Student: The target is the bacterial ribonuclease VapC: MKYMLDTNICVYLIKKKPENVLINLHSNMGDSVAISAITLAELIHGVEASAYPQKNALALNQFLSIVDILPFDDEAAAEYGKICATLRRRGTPIGAMDMLIAAHAKAKGLIIVTNNVREFERIEGLGLENWVSA
The starting minibinder is: SDDDDAGSLMNYYFNNGGIGDVDSFSDDEKYRILLMMYDLFVKKKLRDEGIKKLDEEIAKRYQKQFVEQFSNWNLSEDDMNEIFSLVYDKLISQ

The predicted pose of the binder on its target:
């Protein structure tokens, strides 16, 4: 397991099915690609709040059949505390859900796949890749 | 409120993007996407169930599960059977 997808990449895959991102997913999976349970919570919230929750839940379930879901544990929580304190001291906060996801990836030694590199690059020691770029 | 920007983006994508996305794909696009998704689906199923060696009986079970879960894609039975055969042959050759 080498990669953790951020929430935006997951939504992009679920809604758009971009062939380039799916090809990257297929060719870059060693054993598996993961999402945080935090990302799952955001995806479920998006589905439940949507205009078409049944249709979107079907699309979500199809996506979940091809990725692994990692629980957010105490090691991830410890990384979150460090990242949050560092970014607040620097005056460079990012969204709380993005911090949780980044902390989870860092605790597991995973590379974040994101199309929002600018948000995550503020976090030291975090590997980043963008699979959406042309 | 700071988190609302990320949550708002997700609500936007679920509410404004991709409604009927599957129906907008050509049959060729559906075939390529489902070929990749079925390969990933089988690999995840084998990991989750602790199965080291795929066989025809296990493959028939996964094929039935995939057809049921992805039925809204409406790809032809002939194309789906070709996908199933190609992925099976690839995985048993490894």

Tutor: Every structure and binding outcome here is computed rather than measured.

Student: Does mutating the binder's Lys44 to His and Trp73 to Lys hurt binding?

Tutor: Yes, predicted binding suffers badly. Lys44, on helix 2, lies against the target's Ser65, Ile66 and Val67 and forms a salt bridge with Asp68. Trp73, on helix 3, touches target Lys17 and hydrogen-bonds to Gln62. This candidate cannot be placed reliably, and either mutation could be responsible. The starting design remains our template, the best so far.

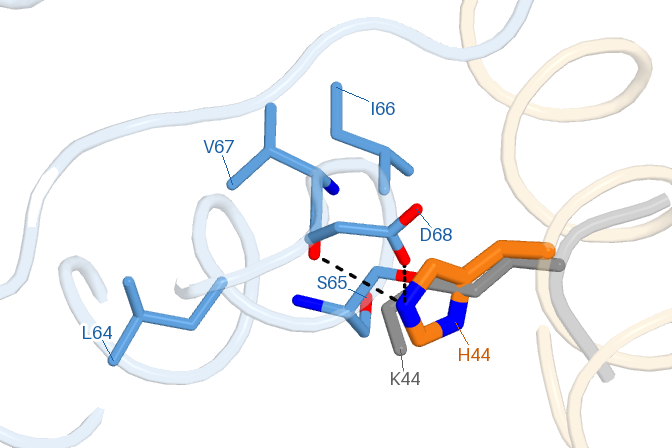
Lys44 to His, with the old side chain gray, the new one orange and target residues Leu64 through Asp68 blue. In every panel, a dashed line is a polar contact in that particular model; the text follows the consensus of the predictions, so the two can differ.

Student: Is the Met37 to Phe candidate predicted to bind more strongly?

Tutor: Yes, it is. Met37, on helix 2, touches the target's Ile66. Phe keeps that contact and also reaches Lys17, so its broad ring probably fills the space better, although binder Arg32 and Met36 lose some packing. This becomes the template.

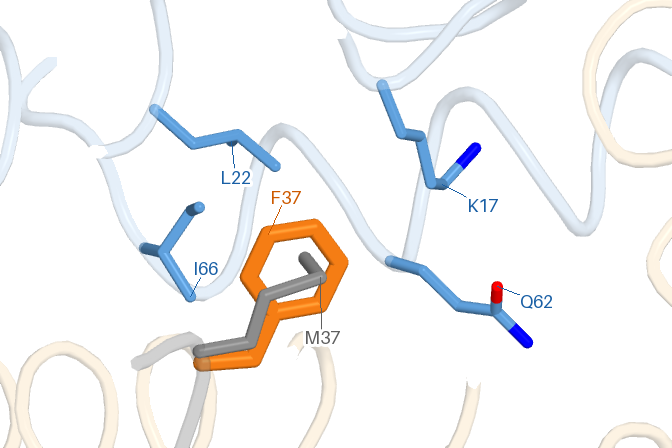
Met37 to Phe, with target Lys17, Leu22, Gln62 and Ile66.

Student: Would Leu40 to Tyr make binding weaker than the template's, or stronger?

Tutor: Weaker, by the prediction. Leu40, on helix 2, rests against the target's Leu25 and Ile66. Tyr adds contacts with Met29 and Ser32 and hydrogen-bonds to the target backbone at Leu25, Asn28 and Asp31. Extra contacts need not mean a better fit: this greasy patch may prefer a smaller, nonpolar side chain. Leu40 stays.

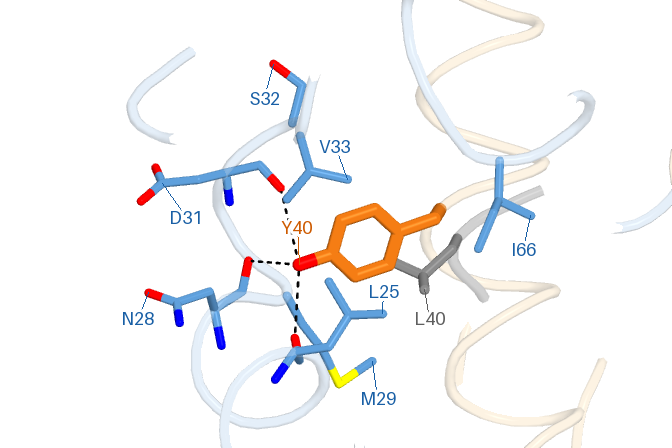
Leu40 to Tyr, with target Leu25, Asn28, Met29, Asp31, Ser32 and Ile66.

Student: Tell me if Leu9 to Tyr compromises binding.

Tutor: No, predicted binding is about the same. Leu9, on helix 1, leans on the target's Asn8, which Tyr only grazes, so that contact seems to matter little. The template keeps Leu9.

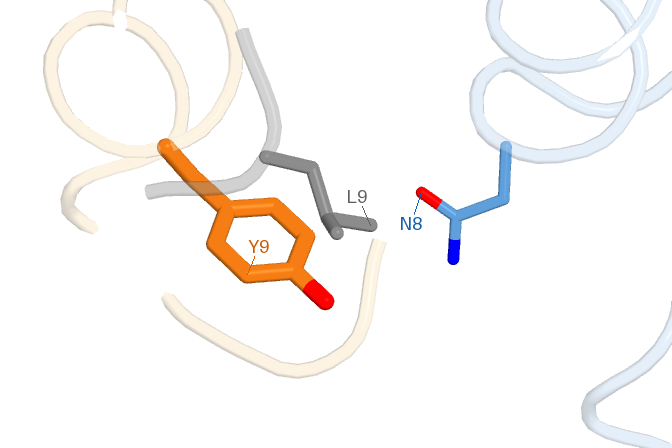
Leu9 to Tyr near target Asn8, with the old binder overlaid on the new pose.

Student: With Asp4 to Tyr and Met10 to Leu, is binding tightened or loosened?

Tutor: Tightened, as modelled. On helix 1, Leu10 keeps methionine's contacts with the target's Thr7, Val11 and Glu42 and adds Leu43. Position 4, in a loop, has no stable contact before or after. Better packing at position 10 is possible, but the two effects cannot be separated. Both mutations enter the template.

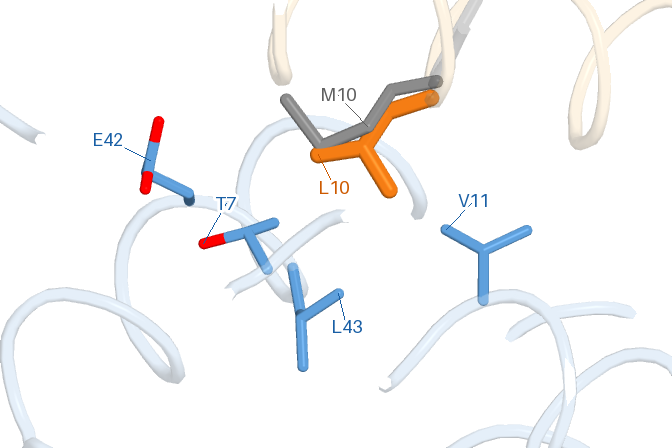
Met10 to Leu, with target Thr7, Val11, Glu42 and Leu43.

Student: Do Leu40 to Asn and Lys44 to Ile hurt binding?

Tutor: Yes, the predicted loss is large. In the template, Leu40 sits against the target's His26, Met29 and Ile66, while Lys44 bonds to Asp68 and the backbone of Val67. The candidate has no dependable placement to inspect. Plausibly, polar Asn suits the nonpolar patch poorly, and Ile cannot replace a salt bridge. Neither is kept.

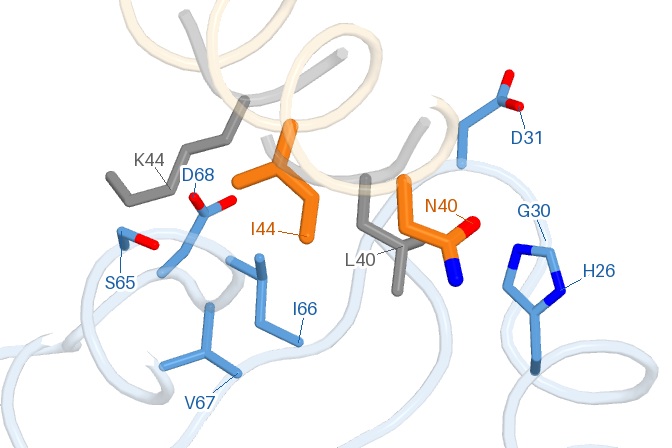
Leu40 to Asn and Lys44 to Ile, overlaid on the earlier pose, with target His26, Ile66, Val67 and Asp68.

Student: Is a candidate with Met36 to Ile, Asp39 to Glu and Glu77 to Lys expected to bind more strongly?

Tutor: No, it is expected to bind more weakly. On helix 2, Ile36 keeps the target's Leu22 and His26 but trades Ile23 for Met29. Glu39 also touches Met29, giving up aspartate's hydrogen bond to His26. Position 77, on helix 4, makes no lasting contact either way. The rearrangement around target His26 may be the cost, and the template stands.

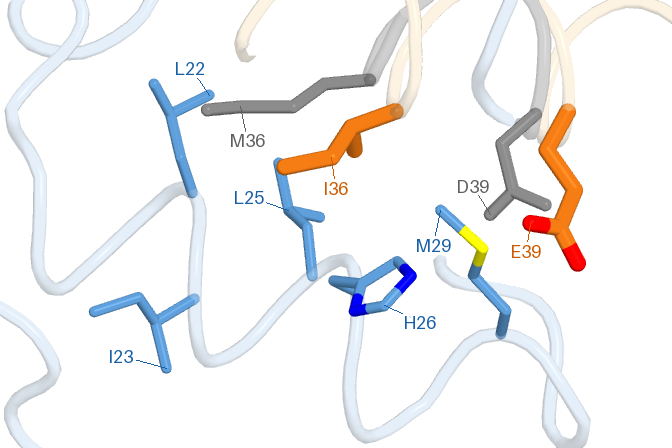
Met36 to Ile and Asp39 to Glu, with target Leu22, Ile23, His26 and Met29.

Student: Would Asp39 to Glu with Trp73 to Phe give weaker or stronger binding?

Tutor: Probably neither; the predictions are roughly equal. Glu39 only brushes the target's His26. Phe73 keeps tryptophan's contact with target Lys16 but lacks the ring NH to hydrogen-bond to Gln62. Both hydrogen bonds seem dispensable in this combination. The template is unchanged.

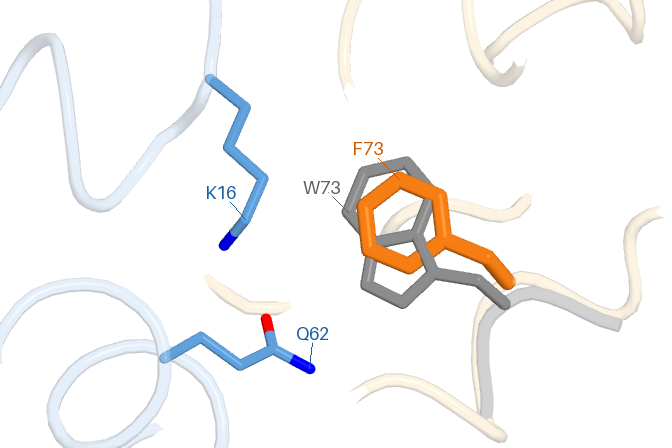
Trp73 to Phe, with target Lys16 and Gln62.

Student: Tell me if combining Met36 to Ile, Asp39 to Glu and Trp73 to Phe compromises binding.

Tutor: No, computed binding holds about level. Ile36 loses the target's Ile23, and Phe73 again keeps Lys16 without bonding to Gln62. This time Glu39 does hydrogen-bond to target His26, so its placement seems to depend on its surroundings. None of these is carried forward from this candidate.

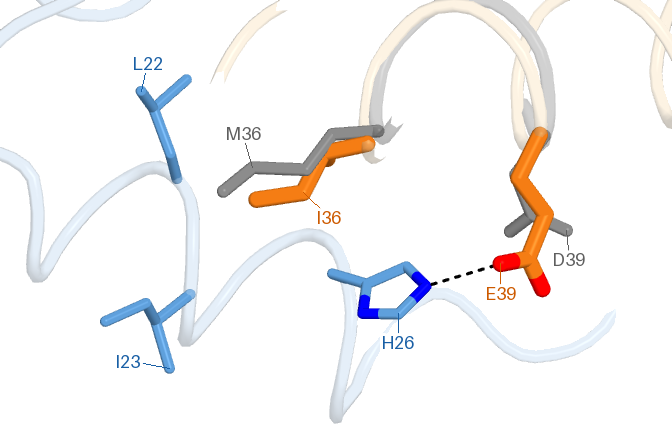
Met36 to Ile and Asp39 to Glu, with target Leu22, Ile23 and His26.

Student: With Met36 to Ile alone, is binding tightened or loosened?

Tutor: Loosened, according to the prediction. Met36 spans the target's Leu22, Ile23 and His26, whereas the shorter, branched Ile misses Ile23. That may explain the drop, but the previous candidate loses the same contact and holds level, so the cost appears to depend on accompanying mutations. The template stays as it is.

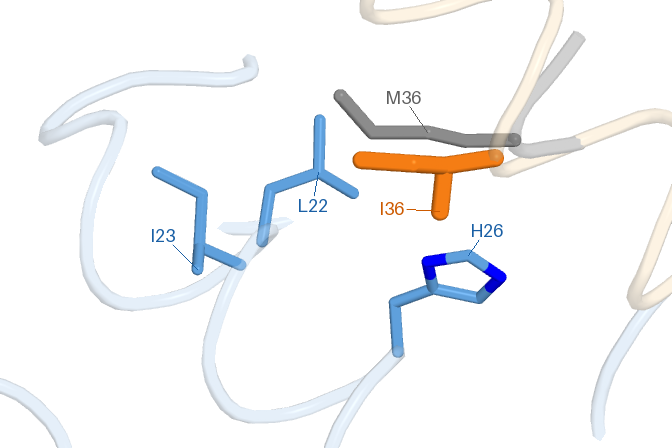
Met36 to Ile, with target Leu22, Ile23 and His26.

Student: Do Leu10 to Phe and Glu29 to Gly hurt binding?

Tutor: Yes, modelled binding falls sharply. Phe10 exchanges the target's Leu43 for Gly46, and the nearby binder residue Phe14 loses its backbone hydrogen bond to target Asn56. Gly29 removes a negative charge close to target Glu19, which sounds useful, but glycine can destabilize a helix, here helix 2. That or the bulky ring could be at fault. Both are dropped.

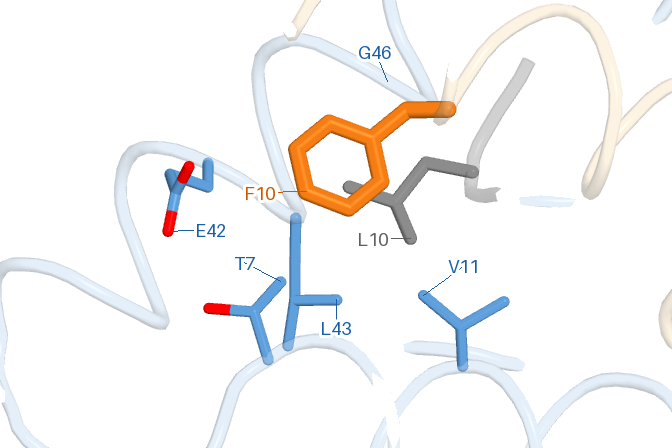
Leu10 to Phe, with target Thr7, Val11, Glu42, Leu43 and Gly46.

Student: Is the Asp39 to Lys candidate predicted to bind more strongly?

Tutor: No, it is predicted to bind far more weakly. Asp39 hydrogen-bonds to the target's His26, while Lys finds no steady partner. An earlier Glu39 candidate loses that bond and holds level, so the charge reversal is a likelier cause than the missing bond alone. Asp39 stays.

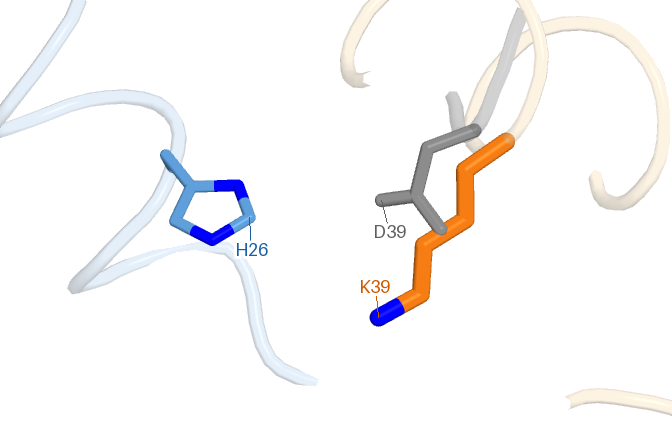
Asp39 to Lys, with target His26.

Student: Would Tyr13 to Trp with Gln69 to His give weaker or stronger binding?

Tutor: Much weaker, the prediction says. On helix 1, Trp13 keeps the target's Val11 but shifts from Lys15 to Asn8, and binder Phe14 loses its backbone bond to target Asn56. On helix 3, His69 preserves glutamine's hydrogen bonds to target Asn61 and Gln62 and adds packing there. That casts suspicion on the larger ring at 13, though neither mutation is tried alone. The template keeps neither.

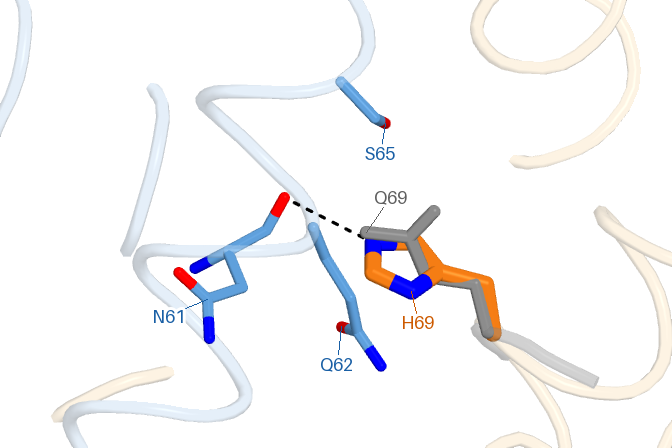
Gln69 to His, with target Asn61, Gln62 and Ser65.

Student: Tell me if Leu10 to Met, Met36 to Ile and Trp73 to Phe together compromise binding.

Tutor: They don't; they strengthen predicted binding. Met10 touches the target's Thr7 and Val11 but gives up Glu42 and Leu43. Ile36 loses target Ile23, and Phe73 keeps Lys16 while losing the bond to Gln62. These contacts don't explain the gain, and Ile36 alone is unfavorable, so the credit belongs to the combination. It becomes the template.

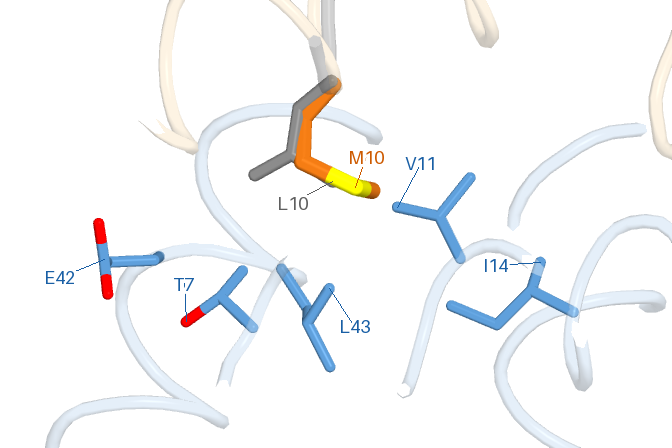
Leu10 to Met, with target Thr7, Val11, Ile14, Glu42 and Leu43.

Student: With Leu9 to His, Arg32 to Met and Phe70 to Leu, is binding tightened or loosened?

Tutor: Greatly loosened, as computed. His9 gains a hydrogen bond to the target's Asn8. Met32, on helix 2, still touches target Glu19 but cannot form arginine's salt bridge, and Leu70, on helix 3, scarcely reaches target Gln62, where Phe rests. Those losses plausibly outweigh the new bond, though their shares are unknown. The template stands.

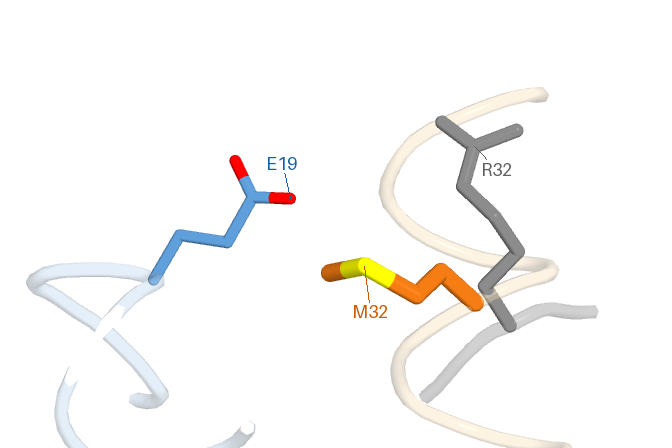
Arg32 to Met, with target Glu19.

Student: Does Tyr4 to His hurt binding?

Tutor: Yes, it lowers predicted binding. Tyr4 only skims the target's Asn8, while His settles against Ala96 and Met97. Meanwhile, binder Lys43 loses its salt bridge to target Asp31, and binder Lys44 its hydrogen bond to the backbone of target Val67. The new loop contact may come at the expense of helix 2. Tyr4 stays.

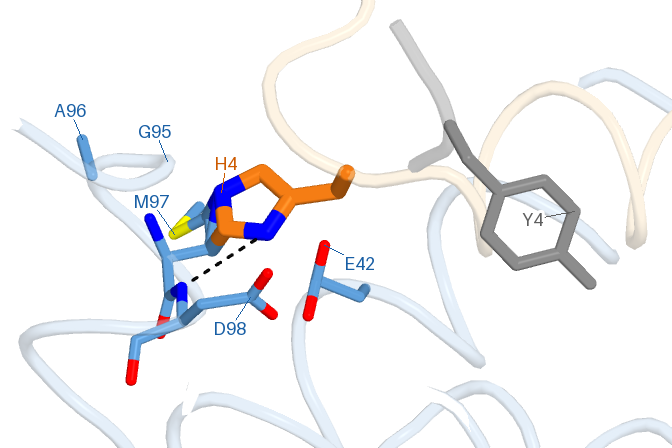
Tyr4 to His near target Glu42, Ala96 and Met97, with the old binder overlaid on the new pose.

Student: Which candidate is best overall?

Tutor: The one that differs from the start by Asp4 to Tyr, Met36 to Ile, Met37 to Phe and Trp73 to Phe. It is predicted to bind far better than the starting design, with a confidently modelled interface. Its sequence is: SDDYDAGSLMNYYFNNGGIGDVDSFSDDEKYRILLIFYDLFVKKKLRDEGIKKLDEEIAKRYQKQFVEQFSNFNLSEDDMNEIFSLVYDKLISQ

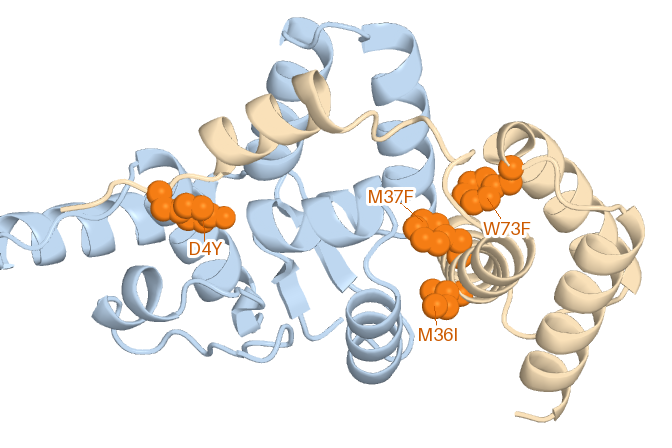
The final complex, with the target pale blue, the binder pale orange and side chains that differ from the start as orange spheres.

Student: What does this target want from a binder?

Tutor: The predictions favor a helix 2 with nonpolar packing flanked by matched charges. Aromatic Phe37 and compact Leu40 cover the target's Ile66, and acidic Asp39 meets its His26. The binder's basic residues pair with target acids: Arg32 with Glu19, Lys43 with Asp31, and Lys44 and Arg47 with Asp68.

On helix 1, they favor Met or Leu at 10 and Tyr at 13 against target Val11, with binder Phe14 bonded through its backbone to target Asn56. On helix 3, Gln69, Phe70 and Asn72 gather around target Gln62, and either Trp or Phe at 73 can rest on target Lys16. Loop position 4 does better with Tyr than His.

They disfavor Lys at 39, Tyr at 40 and Ile at 36 on its own. With less certainty, because the mutations come in groups, they also argue against larger rings at 10 and 13, a polar residue at 40, and removing the positive charge at 32 or 44.